Client: The binder covers a surface of loops and neighbouring helices on a phosphohistidine phosphatase from Streptomyces.

The target sequence is: MSVDVPRSIVLLRHAKADWPQVADHERPLADRGRQEAPLAGEWIAAQGLSPQRTLCSTATRTRETWKLVVQHLPHRPKTVYEERLYEAPPGQIIEVVNETPDEVRDLLVIGHNPGMQAVADLVAGSAQEEARARLERGFPTAAVAVLRFSGPWKSVEPGSAELTAFWTPHS

The starting minibinder, 84 residues long, is: GVEEEFEEQMRELERLLRKEENPSVRRLIREMIRISKRVFREGGLEILEEGIKAFKELTEDHDEAYKVYISLHKIADLVKRRSQ

Predicted structure:
Amino acid sequence: MSVDVPRSIVLLRHAKADWPQVADHERPLADRGRQEAPLAGEWIAAQGLSPQRTLCSTATRTRETWKLVVQHLPHRPKTVYEERLYEAPPGQIIEVVNETPDEVRDLLVIGHNPGMQAVADLVAGSAQEEARARLERGFPTAAVAVLRFSGPWKSVEPGSAELTAFWTPHS
Amino acid sequence: GVEEEFEEQMRELERLLRKEENPSVRRLIREMIRISKRVFREGGLEILEEGIKAFKELTEDHDEAYKVYISLHKIADLVKRRSQ
Repeated sequence: MSVDVPRSIVLLRHAKADWPQVADHERPLADRGRQEAPLAGEWIAAQGLSPQRTLCSTATRTRETWKLVVQHLPHRPKTVYEERLYEAPPGQIIEVVNETPDEVRDLLVIGHNPGMQAVADLVAGSAQEEARARLERGFPTAAVAVLRFSGPWKSVEPGSAELTAFWTPHS
Repeated sequence: GVEEEFEEQMRELERLLRKEENPSVRRLIREMIRISKRVFREGGLEILEEGIKAFKELTEDHDEAYKVYISLHKIADLVKRRSQ
């Protein structure tokens, strides 16, 4: 039953961060990032996506991005602040995603590059043509990738999903 | 001391260079390493400060470059202290 349920991974790179000579983990959003993050939330909602769970890196810039995005979603997801997502390589991100309970249909993951772009590239075994072209140009701050697959979360691996959409705040 | 702190920052910059996959950013990190070594040995803090400003402008949208920027500022502080 749950094996064939369609599911979505929504990958969001944090919005533009400021450079106030503090520890990297504590960098806040820049003004531009605060303006752009709500647009990502609006777009996610406009796609008919309603994440039931959010995995958010512990970094200040990802937490602040999430605070601005969640205001535009139709329902507030359960949020897990996950330190394994901070500056994570793509394999580690996939491992964290695999831990998601199977009752979750749509998962939002808020993290950092190069990991976000790498996960999108690796997990997409196929892609809508326009989405692939946009992703190949890069994965800018506040950008969103949507990957769709059928099956349990433990089945997410390189090649297991389709990249169906890719959005940026200035495209 | 100052020499030991400088060597620590050089090791960090080399580590960050090894992790960096973007060729343009790798080139910028290598240039900043070269400038830092020269300025630490010979002085010329203004050259390092101008380089740091350019580095920030050229990498501002590259999230992972921030740690390089922080190390460069620590080096600038060490150069300043050495000239005292």

How do they meet?

Consultant: Mostly through the binder's fourth helix, with help from its third helix and the loop between them. They lie against the target's loop from H14 to R27 and nearby side chains. Every structure and binding effect here is inferred by computation, not observed.

Client: What happens with Y66I and I70F?

Consultant: This mutant is much less likely to bind, by the model. In the fourth helix, Y66 rests against target W19, V22, D24 and R27 and hydrogen bonds to the backbone of P20, Q21 and V22, while I70 touches target Q21. Isoleucine has neither ring nor hydroxyl, and phenylalanine adds bulk. The mutant has no reliable placement, so the explanation is an inference.

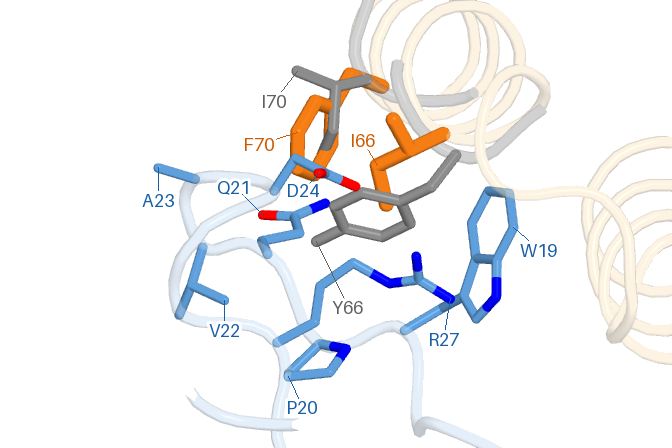
Y66I and I70F near target W19, Q21, V22 and R27, with old side chains gray, new ones orange and target residues blue. These views use one predicted model apiece and draw its polar contacts as dashes; the description keeps to bonds found in a majority of the models.

Client: And I52M with E64D?

Consultant: The model rates it less likely to bind and cannot position it with confidence. I52, in the third helix, has no lasting target contact. E64, in the fourth, lies against target N113 and P114, which the shorter aspartate may struggle to reach.

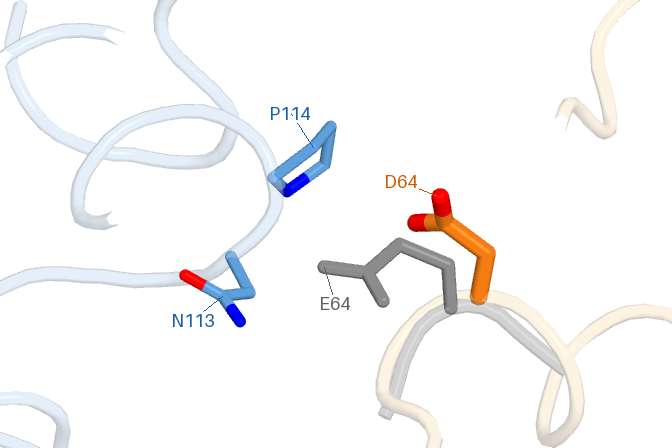
E64D beside target N113 and P114.

Client: How about A65D and K67E?

Consultant: Predicted binding becomes far less likely, with no dependable pose. In the fourth helix, A65 grazes target W19, and K67 touches target D24 and forms a salt bridge with E87. Glutamate would face two acids, and aspartate would put charge beside an aromatic ring. Either could hurt.

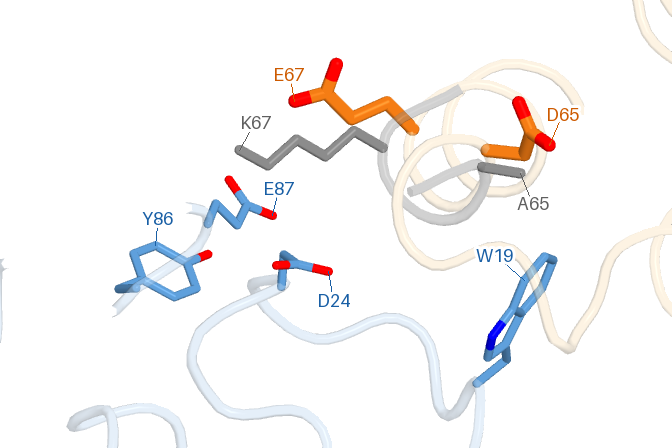
K67E and A65D with target W19, D24, Y86 and E87.

Client: What of K56D with Y66W?

Consultant: By the model, it is much less likely to bind, and its position is uncertain. K56, in the third helix, lays its long chain against target W19, which aspartate would do poorly. Tryptophan keeps a ring at 66 but is larger and lacks the hydroxyl.

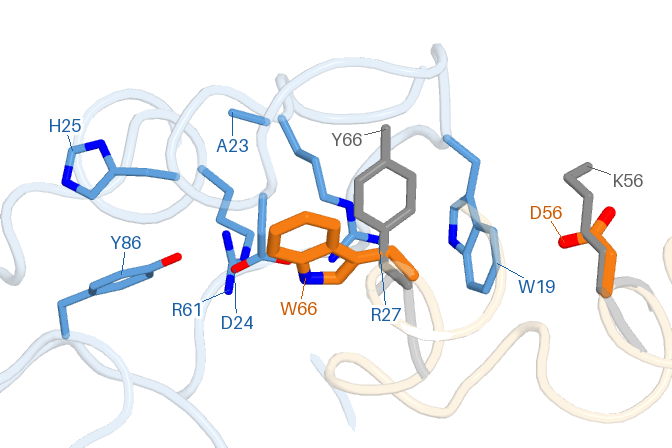
Y66W and K56D laid onto the earlier pose, near target W19, D24 and R27.

Client: Suppose the mutations are K56M and H73Q?

Consultant: The modelled chance of binding drops sharply, and no clear pose emerges. H73, in the fourth helix, touches and hydrogen bonds to target Q21. Methionine could in principle cover W19 and glutamine could hydrogen bond, so lysine's charge or histidine's shape may matter.

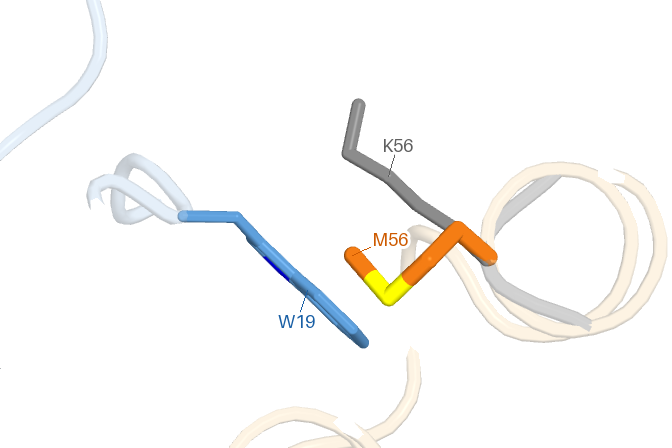
K56M laid onto the earlier pose, beside target W19.

Client: What do E60Y and E64T give?

Consultant: A mutant the model finds less likely to bind and cannot place securely. The binder's loop residue E60 touches target K16, and tyrosine removes a negative charge beside that lysine. The short, branched threonine may also lose E64's contacts with target N113 and P114.

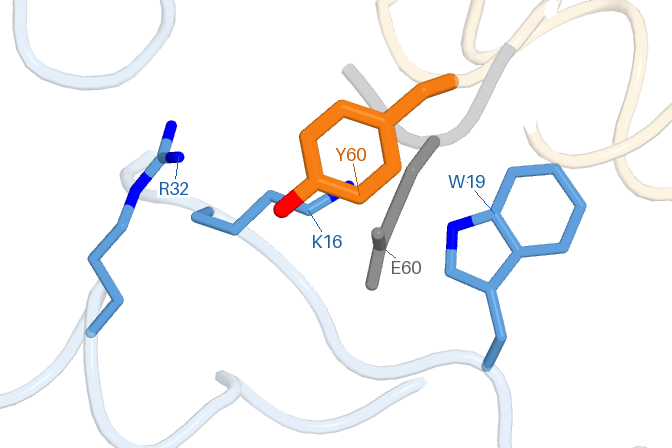
E60Y with target K16, W19 and R32.

Client: And D61E with S71T?

Consultant: This one is more likely to bind, by the model, and becomes the parent sequence. In the binder's loop, D61 forms a salt bridge with target K16, whereas the longer E61 pairs with target R32. Binder E64 also gains a salt bridge to target R13. Position 71, in the fourth helix, has no regular target contact before or after. The new pairings plausibly explain the gain, though neither mutation is tested alone.

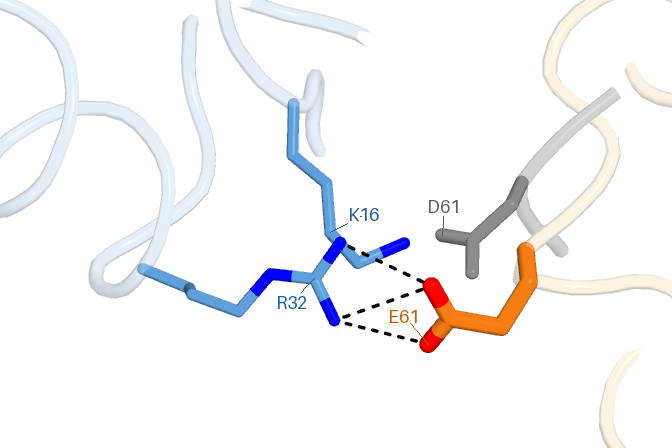
D61E with target K16 and R32.

Client: How do A65V and I70M fare?

Consultant: The mutant is predicted to be less likely to bind than the new parent sequence. V65 still only brushes target W19, and M70 still touches target Q21, so the contacts leave the loss unexplained.

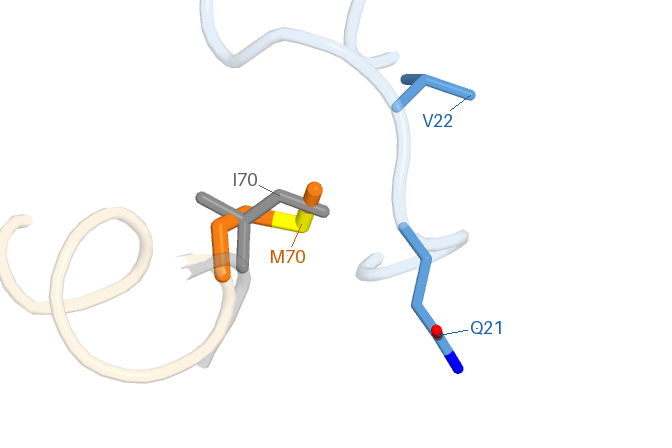
I70M beside target Q21 and V22.

Client: What about E61D with Y66W?

Consultant: Binding is far less likely, by the model, with no trustworthy placement. Shortening binder E61 probably gives up the bridge to target R32. Still, the starting design holds a pose with D61, which casts suspicion on tryptophan fitting where Y66 meets the target loop.

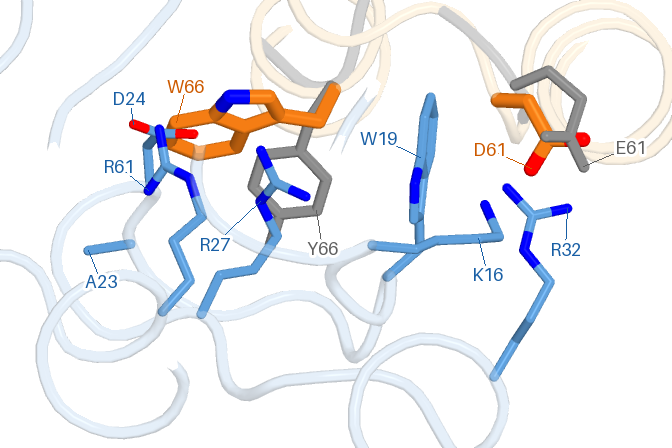
Y66W and E61D laid onto the earlier pose, near target W19, R27 and R32.

Client: And D63K with Y66W?

Consultant: The model makes this much less likely to bind and finds no firm pose. D63, early in the fourth helix, touches target H14 and forms salt bridges with target R27 and R61. Lysine would presumably be repelled by both arginines, on top of any cost from replacing Y66.

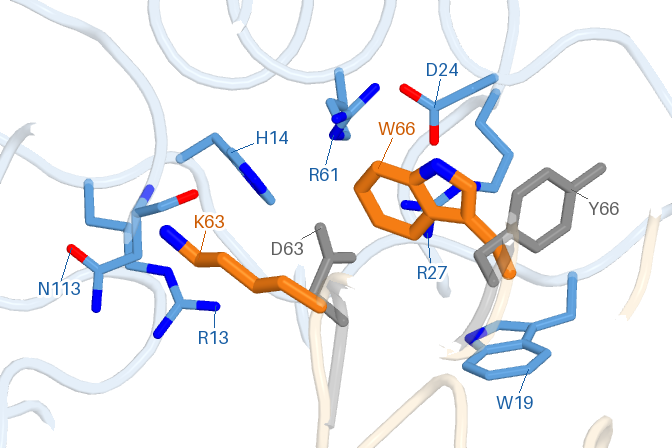
Y66W and D63K laid onto the earlier pose, near target H14, W19, R27 and R61.

Client: What comes of Y66M and Y69L?

Consultant: A far lower predicted likelihood of binding, and an unresolved position. Both tyrosines lie against target W19 from the fourth helix. Methionine and leucine stay hydrophobic but offer no flat rings or hydroxyls, suggesting that greasiness alone is not enough here.

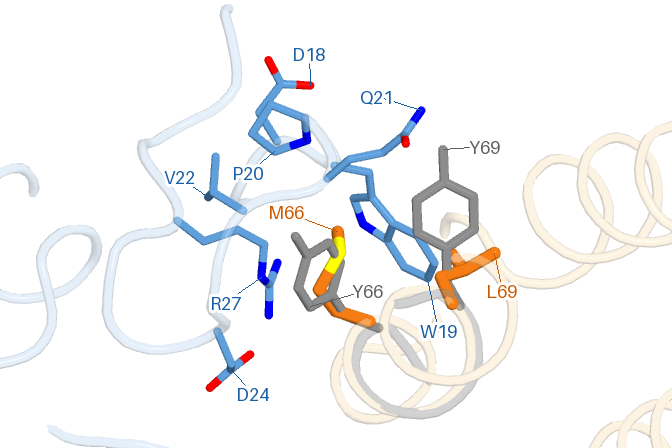
Y66M and Y69L laid onto the earlier pose, near target W19, Q21 and V22.

Client: How does K56L with Y66I do?

Consultant: It is much less likely to bind, by the model, and lacks a convincing pose. Two residues touching target W19 become shorter, branched hydrocarbons. They may cover it less well, and isoleucine cannot supply side-chain hydrogen bonds to the target backbone at Q21 and V22.

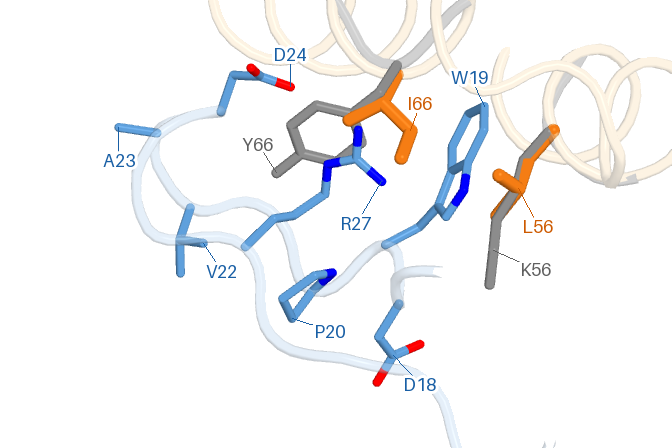
Y66I and K56L laid onto the earlier pose, near target W19, V22 and R27.

Client: And E61Q with D63A?

Consultant: Binding looks far less likely in the model, which settles on no pose. Neutralising both acids rules out binder E61's salt bridge to target R32 and binder D63's bridges to target R27 and R61. This positive patch probably needs negative partners.

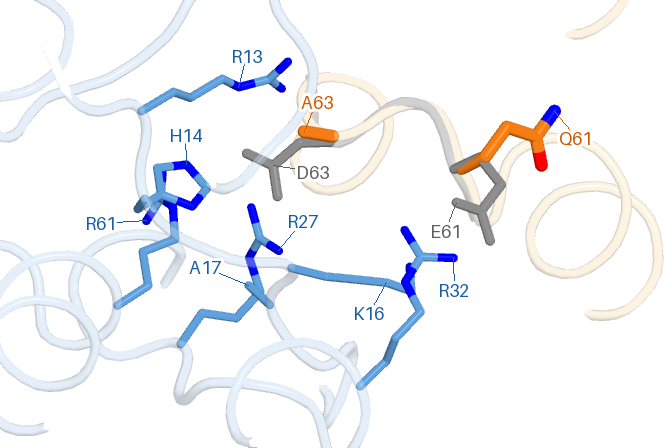
D63A and E61Q laid onto the earlier pose, near target H14, R27, R32 and R61.

Client: What is the effect of R30E and L58K?

Consultant: The mutant is more likely to bind, by the model, so both mutations enter the parent sequence. Binder positions 30 and 58, in the second and third helices, make no sustained target contact before or after. The contacts do not account for the gain.

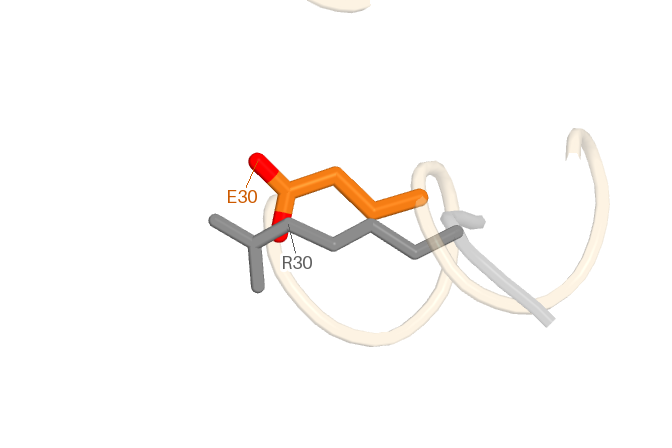
R30E, with no target residue close enough to be drawn.

Client: And R38E with E60D?

Consultant: The predicted likelihood of binding rises, and this becomes the parent sequence. In the previous parent, E60 has a backbone hydrogen bond with target K16 and touches target W19. D60 keeps the hydrogen bond and trades the W19 contact for a salt bridge to K16, so the shorter acid may position its charge better. Position 38, in the second helix, stays out of steady contact, but its reversed charge could also contribute.

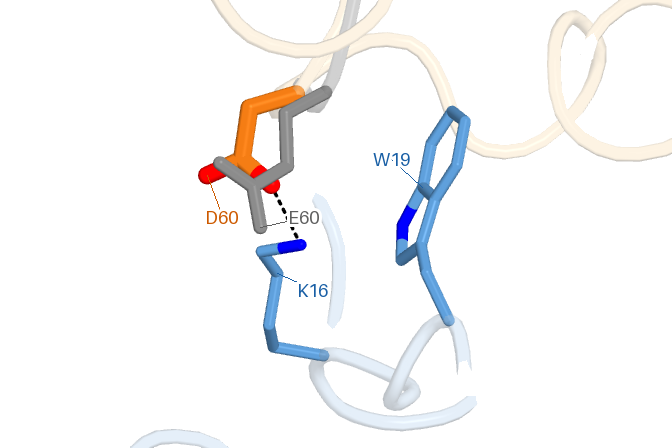
E60D with target K16 and W19.

Client: What about E61W and E64Q?

Consultant: This mutant is much less likely to bind, by the model. W61 loses the salt bridge to target R32 and only skims K16. Q64 loses the bridge to target R13, instead hydrogen bonding to the N113 backbone and touching P114. Binder D60 gains contact with target W19, while D63 stops resting against target H14. The new neutral contacts apparently cannot replace the charge pairs.

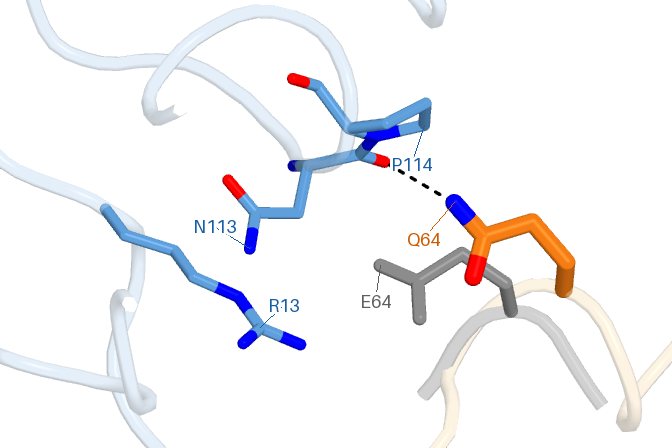
E64Q with target R13, N113 and P114.

Client: How do T59S and I70L turn out?

Consultant: Far less likely to bind, the model says, with no assured placement. T59, in the third helix, touches target W19 only lightly, and I70 lies against target Q21. Both mutations remove a branch next to the backbone, which may alter the fit, but these modest contacts hardly explain so large a loss.

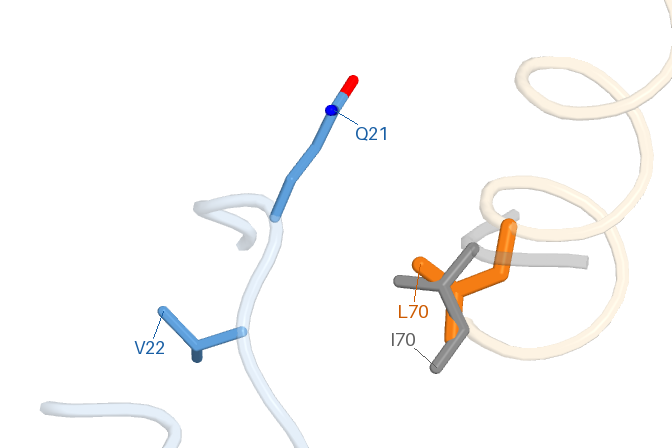
I70L beside target Q21 and V22.

Client: And K56E with D60E?

Consultant: By the model, binding is much less likely, and the pose is undetermined. Lengthening D60 may undo its salt bridge to target K16, but earlier parents tolerate E60. That points, without proof, to the acid replacing K56 against target W19.

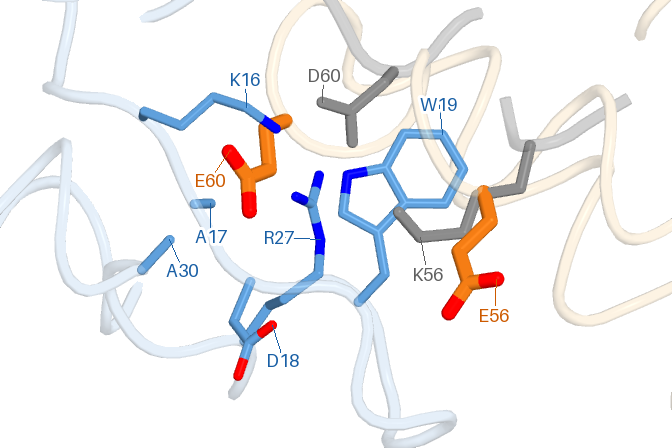
D60E and K56E laid onto the earlier pose, near target K16, D18 and W19.

Client: Which design is best overall?

Consultant: The parent sequence carrying R30E, R38E, L58K, E60D, D61E and S71T. By the model, it is far more likely to bind than the start, and its interface is confidently predicted.

Its sequence is: GVEEEFEEQMRELERLLRKEENPSVRRLIEEMIRISKEVFREGGLEILEEGIKAFKEKTDEHDEAYKVYITLHKIADLVKRRSQ

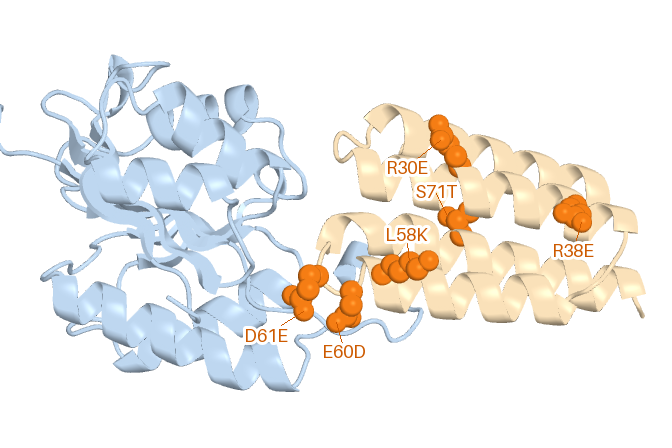
The whole final complex, with the target pale blue, the binder pale orange and side chains that differ from the start as orange spheres.

Client: So what does this target want from a binder?

Consultant: The predictions favor acids facing its basic residues: binder D60 for target K16, E61 for R32, D63 for R27 and R61 beside H14, and E64 for R13. Length seems to matter, with aspartate preferred at 60 and glutamate at 61 and 64. Binder K67 supplies the opposite charge for target E87.

On the target's loop, they favor tyrosine at binder position 66, combining broad contact with hydrogen bonds to the backbone. Binder K56 and Y69 flank target W19, while I70 and H73 meet target Q21.

They disfavor neutralising or reversing the paired charges, enlarging A65, and replacing K56, Y66 or I70, even with similar residues. Since every mutant carries two mutations, each single-position preference remains an inference.